Scientist: The surface our binder covers is a largely hydrophobic stretch of helix and loop on an ABC transporter, with charged residues nearby.

The target sequence is: MNTTTARPDIWCEDLVRIYSTEGVEVQALQGLNLVVDPGDVVALVGASGSGKSTLLNILSGLDRPTGGRARVAGVDLMAMSRAQRVDYQRSVVGFVWQQTSRNLLPFLTAADNVALPMVISGRTGRGARAAELLDLLGVADCADRRPAQLSGGQQQRVAIATALANAPSVLLADEPTGELDDAASEQVLGAMRSAAEELGTTVLVVTHDPTVSDHVRRTVQIRDGRTSTEVLRQTVVDADGVERTVAREYTVIDRAGRIQLPRAHVDELGLRDRVRIEKESSHVQVWPDDETHGTGDDAHGPDEERPGTVGEERR

The starting minibinder, 66 residues long, is: MEKDIEKIAKVLKKFLKKQKKKEDKISVTLRLSSGKIVKFEIKKDNLIIRDDEDSIVFPNFKPYLI

In silico complex, binder last:
């Protein structure tokens, strides 16, 4: 939908990932589509087994898709050599894992953790940049402490600073608040918004916790290896001049024209097996199959004229 | 005196260069300024960093240390 931007920072088209283990195939991604524009902060929300970890492994360069296409910050993930993958992981994407033991070296201070990627890449001005990033993320006072001296929320904000050290275009976060209480979670999500707002970094947070959606403008739900729903949050000003946040939910349609109807609507309307589709000038109506209910006066479409095929109606 | 972060970076740079060969078992031990001993290993494309109390595994050696 936001494809008018010439260069989205994350672009996935009909992305497929199939694992074969001991003769069993699992389709972890089944034609996933996703577009994230530069500077966006997006939450990808899904239950266990939805494909969210598989997508994150592909976007991080840890795994290869089986089919489809994916680009991140202009880099074609289908065509990376080993050397290109190293460069991609070093300078194009940054990562924050749920477990802080995967983010920070315990024997270095916070400032040294942030500086380390820059020492490796040969960037100058490392001390000033580390201080700037720690200050941006509200953890300047932690600069000389080691991770064991920090709260979990402080550790994660230092991890975000570390992931931003080489100025990546995209920050990927895997359950970054999953071990944190609500107050610490808000600080970590605020730090991610600050990265987007102040540095222009594109942020994708992958989580199973739907309350993360309250902290971002755009939430994408992943289900059964596909995107199914989006929620867009907008600030509007009412007649009294008061700002309000309005959320709109959309069902995603793929290139083959498939949608997943909301389960509650399917259940409430008794939609089973088949539905009738009637196209209007500006919309499409979805109707239950009413052949089992007779020909009541409400049936205005190309309804049956012949009362159920009598004769041998079977069961 | 070389600072700990520069010693660690040198080891990691060496491991990055040797990663192109894949399958190398490489181990380097560093003494930090505190006296703490830290061992760096590559096993099957994983970087393992450990001391006497903690062990950290970085799959594919990459996602954010480089």

Colleague: All structures and binding effects here are model predictions, and experiments might show otherwise. Each mutant is made from and compared with the incumbent, the best design so far. Swapped residues are the binder's, and those they touch are the target's.

Scientist: What about K13N, V38T and I49F? Helix residue K13 touches target I120, while strand residues V38 and I49 meet F107.

Colleague: Predicted affinity decreases, so the incumbent stays. N13 and F49 keep those partners, but T38 loses F107, perhaps because polar threonine suits the ring less.

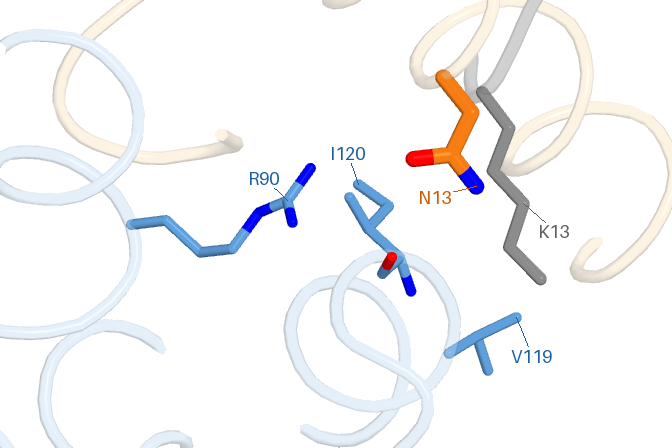
K13N near target V119 and I120, with the old side chain gray, the new one orange and target residues blue. The close-ups each come from a single predicted structure, whose polar contacts are dashed; some don't hold up in repeat predictions, and the text doesn't count them.

Scientist: And I8M, L12M and F58L? In the helix, I8 touches F107, L108 and L116, and L12 touches L116 and I120. Strand residue F58 meets L105.

Colleague: They are computed to be unfavorable and are dropped. M12 keeps its partners, but M8 loses L116 and L58 only grazes R102. Thinner hydrophobic packing may be responsible.

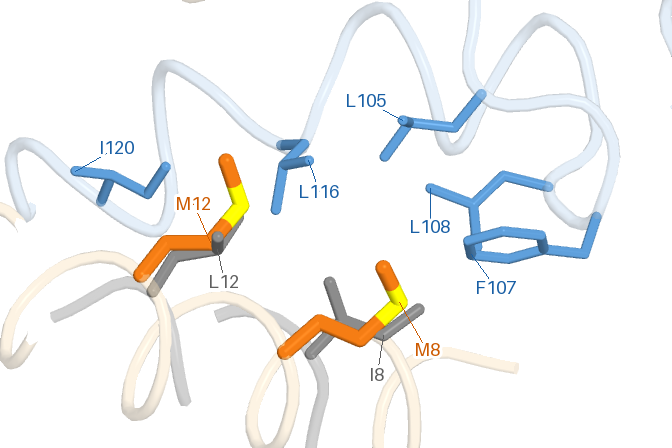
I8M and L12M beside target F107, L108, L116 and I120.

Scientist: Take I8E, K13W, I49Y and I66D. The first three positions face hydrophobic residues, and terminal I66 rests against R90.

Colleague: Predicted affinity decreases sharply, and nothing is kept. The mutant has no reliable placement. Burying a charge at position 8 is one plausible cause.

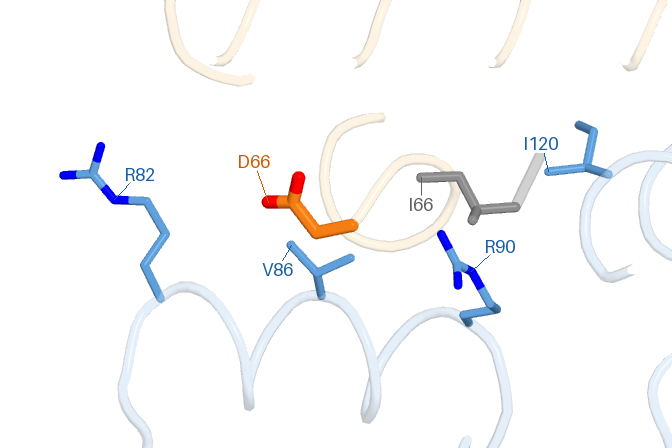
I66D, overlaid on the earlier pose, near target R90 and I120.

Scientist: How about I5V, A9L, L16N and L32M? Along the helix, I5 touches D112, A115, L116 and V119, A9 meets V119, and L16 grazes R90 and I120. Strand residue L32 meets F107.

Colleague: This mutant is computed to be strongly unfavorable and is discarded. Its pose is uncertain, so contacts cannot single out a cause.

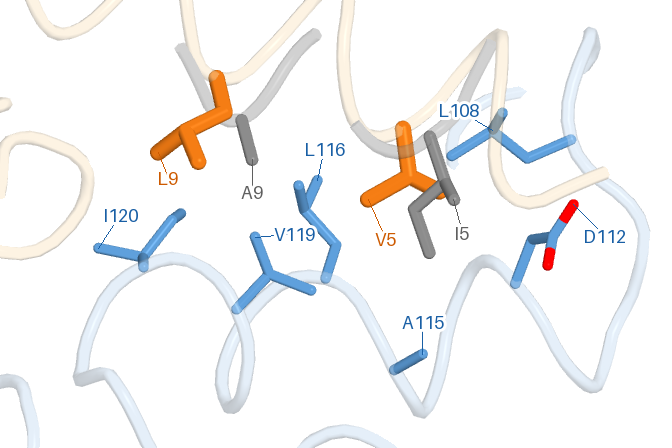
I5V and A9L near target D112, L116 and V119.

Scientist: What of I5L, K22E and I56V? I5 faces the target helix, loop residue K22 lies near the similarly charged R82, and strand residue I56 touches L105 and P106.

Colleague: Predicted affinity is essentially unchanged, and the incumbent remains. L5 trades A115 for L108, and V56 trades L105 for R102. E22 removes a possible repulsion but finds no lasting partner.

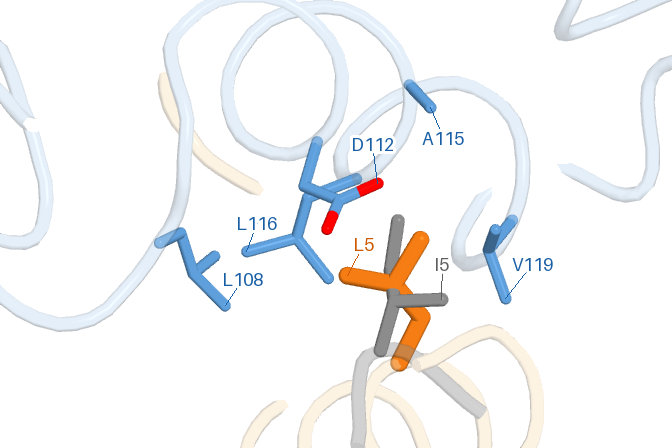
I5L among target L108, D112, L116 and V119.

Scientist: Suppose we pair I8E and F58L, where the old residues cover F107, L108, L116 and L105?

Colleague: Predicted affinity decreases greatly, and both are dropped. No dependable pose emerges. Both mutants containing E8 fare this way, suggesting that charge is poorly tolerated there.

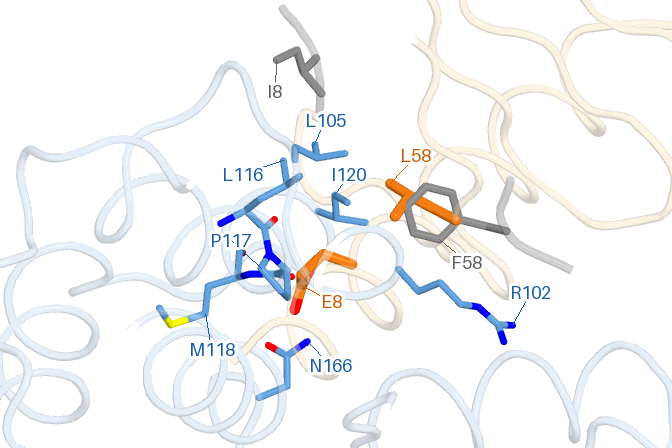
I8E and F58L, overlaid on the earlier pose, near target L105 and L116.

Scientist: And L16M with L32S? L16 skims R90 and I120, while L32 lies against F107.

Colleague: The pair is computed to be very unfavorable and is set aside. Placement is again uncertain. Small, polar serine might weaken packing around F107 or within the binder.

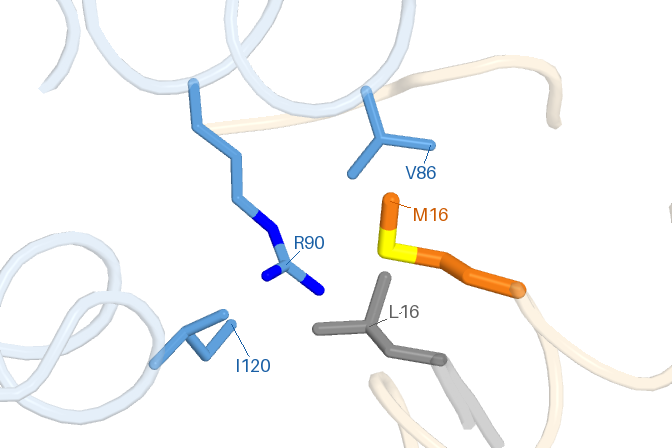
L16M near target V86, R90 and I120.

Scientist: What about I5V with K62P? I5 sits on the target helix, and loop residue K62 brushes Q89.

Colleague: Predicted affinity increases, making this the incumbent. V5 touches L108, D112 and L116, and binder P59 gains R102. P62 has no persistent contact but may stiffen its loop. Neither swap can be credited alone.

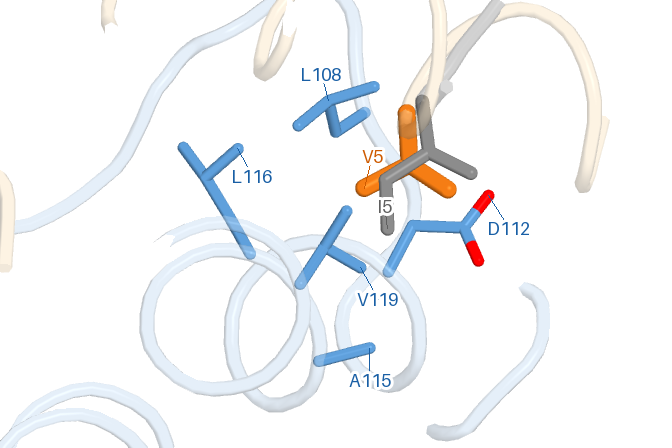
I5V beside target L108, D112 and L116.

Scientist: Then M1K and L65V? M1 has no stable partner, and tail residue L65 grazes L105, L116 and P117.

Colleague: The mutant is computed to be about neutral and is not adopted. V65 meets N103 and binder Y64 gains Q89, apparently without net benefit.

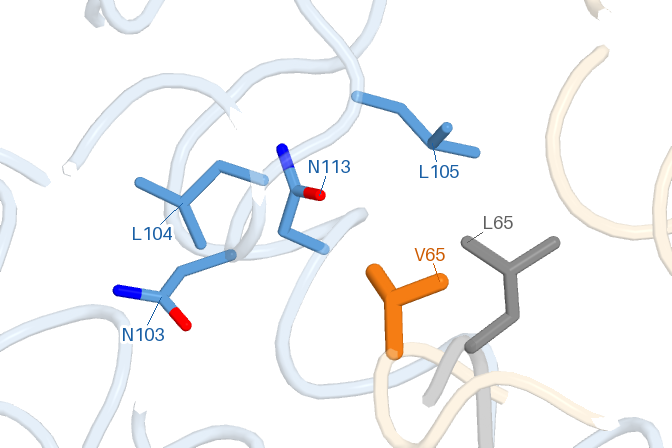
L65V near target N103 and L105.

Scientist: Consider I8V and F58Y. I8 now touches L108 and L116, and F58 touches R102 and L105.

Colleague: Together they are computed to be favorable, and both carry forward. V8 meets F107 and L116. Y58 retains the ring's contacts and hydrogen bonds to the L104 backbone. That bond may help, as may binder Y64's added packing on Q89, V93 and G94.

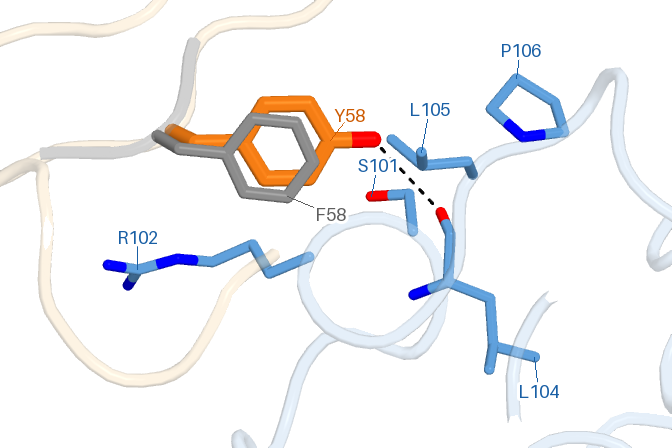
F58Y beside target R102, L104 and L105.

Scientist: How do K36E, P63F and Y64P fare? Strand residue K36 has no regular partner, and loop residue P63 touches Q89. Y64 bonds to the S60 backbone and contacts Q89, V93, G94 and F95.

Colleague: Predicted affinity increases, and all three join the incumbent. E36 forms a salt bridge with R146, F63 nestles among S60, L62, Q89, F95 and W97, and P64 meets W97. The charge pair and aromatic packing plausibly outweigh the lost tyrosine contacts.

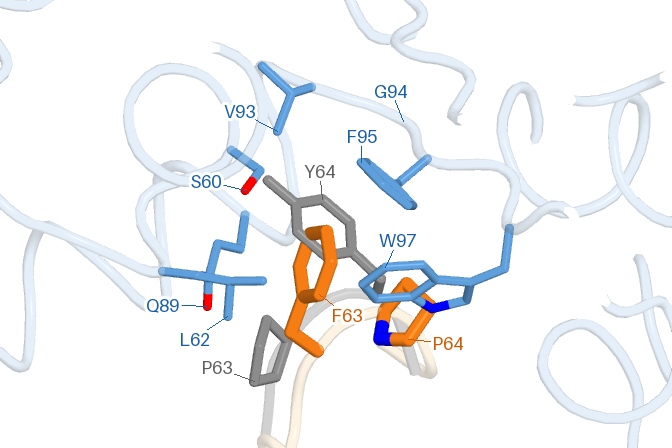
Y64P and P63F near target S60, L62, F95 and W97.

Scientist: And V5N with P59Q? V5 touches D112 and L116, while strand residue P59 now only brushes R102.

Colleague: This is computed to be unfavorable, so the incumbent holds. N5 keeps D112 but loses L116, and binder L12 loses I120. Position 5 probably needs a nonpolar side chain.

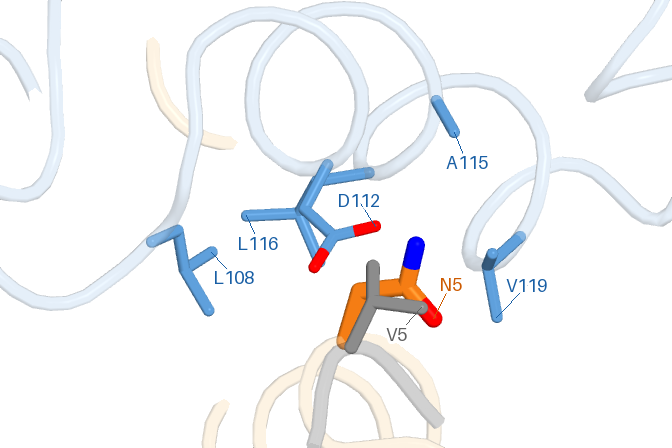
V5N near target D112 and L116.

Scientist: What about A9L and Y58F? A9 touches V119, and Y58 contacts R102, L105 and the L104 backbone.

Colleague: Predicted affinity decreases steeply, and neither stays. F58 still packs but lacks the hydrogen bond. L9 reaches I120, while binder L12 and K13 lose it, and binder E6 loses its salt bridge to R126. Leucine's bulk may displace the helix, though the missing hydroxyl could also matter.

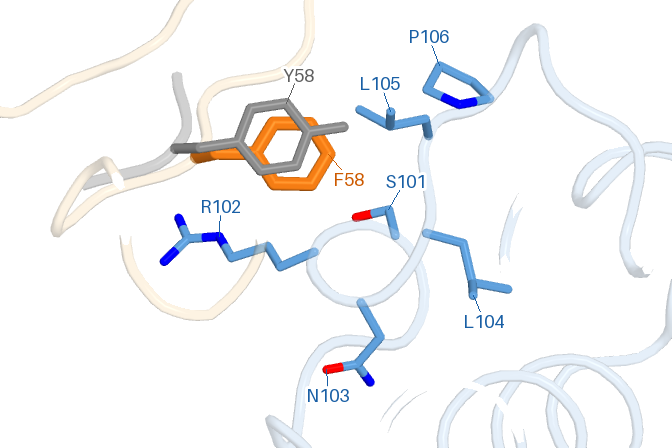
Y58F beside target R102, L104 and L105.

Scientist: Take the loop swaps K22G, D51T, D54H and N60D. K22 grazes R82, N60 touches L62, and neither aspartate has a steady partner.

Colleague: The set is computed to be favorable and becomes the incumbent. H54 rests on P106, T51 brushes F107, D60 keeps L62, and G22 has no lasting contact. Extra coverage of the target loop may explain the gain.

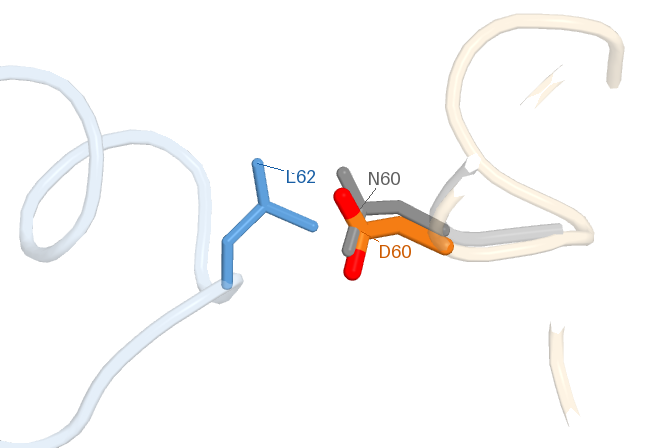
N60D beside target L62.

Scientist: And E2S, L65F and I66N? E2 has no stable contact, and L65 skims L105 and nearby residues. I66 touches R90 and I120, its backbone bonding to N166.

Colleague: Predicted affinity holds about level, leaving the incumbent in place. S2 hydrogen bonds to D112, F65 meets L105 and L116, and N66 bonds to Q89 and R90. Lost contacts, including binder P62 with V86, may offset these.

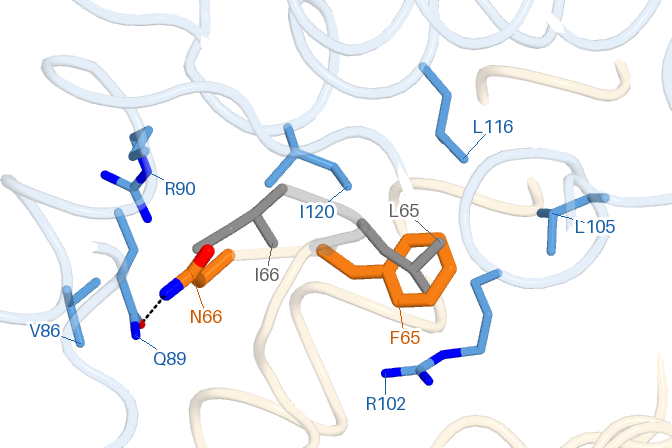
I66N and L65F near target Q89, R90, L105 and L116.

Scientist: What of F40Y, H54D, F63L and P64D? Strand residue F40 meets F107, H54 meets P106, and F63 lies against the patch around F95 and W97, which P64 grazes.

Colleague: They are computed to be highly unfavorable and are rejected. Y40 keeps F107, but D54 and L63 lose steady contact, and D64 only skims the target. Losing both rings' packing is a likely contributor.

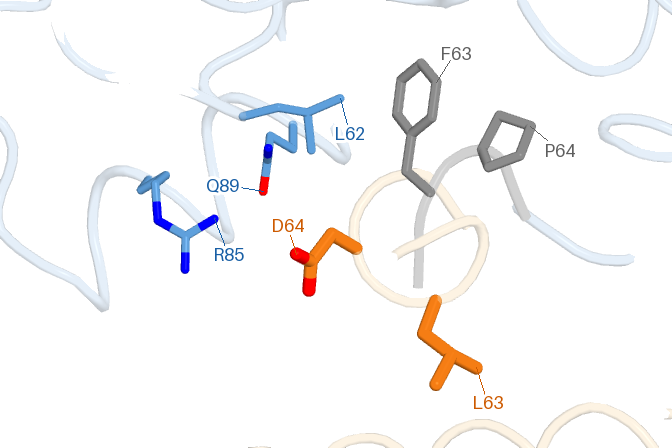
F63L and P64D near target L62, R85 and Q89, with the old binder overlaid on the new pose.

Scientist: Which design is best overall?

Colleague: The incumbent, carrying I5V, I8V, K22G, K36E, D51T, D54H, F58Y, N60D, K62P, P63F and Y64P. Its predicted affinity increases greatly over the start, and its interface is modelled with confidence.

Its sequence is: MEKDVEKVAKVLKKFLKKQKKGEDKISVTLRLSSGEIVKFEIKKDNLIIRTDEHSIVYPDFPFPLI

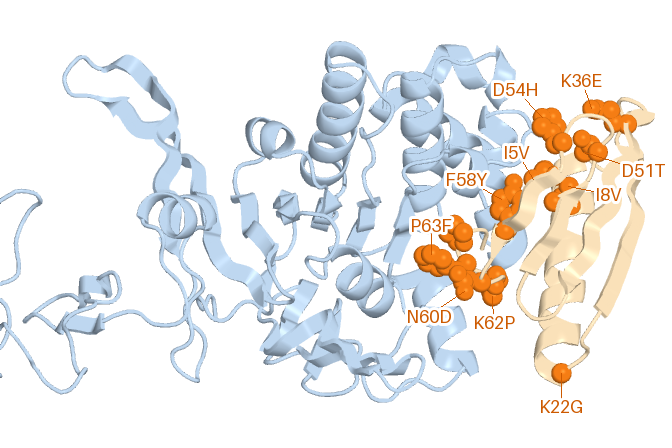
The final complex, with the target pale blue, the binder pale orange and changed side chains as orange spheres.

Scientist: So what does this target want from a binder?

Colleague: The predictions favor a compact nonpolar helix face, with binder V5, V8, A9 and L12 against target L116, V119 and I120. Hydrophobic binder positions 32, 38, 40 and 49 surround target F107. Rings are favored too: H54 on target P106, Y58 bonding to the target L104 backbone, and F63 against target F95 and W97. Binder E6 and E36 pair with target R126 and R146.

Because the swaps come in groups, individual preferences remain inferences. Still, the predictions argue against charge at binder position 8, polar side chains at 5, 32 and 38, extra bulk at 9, and removing the rings at 54, 58 and 63.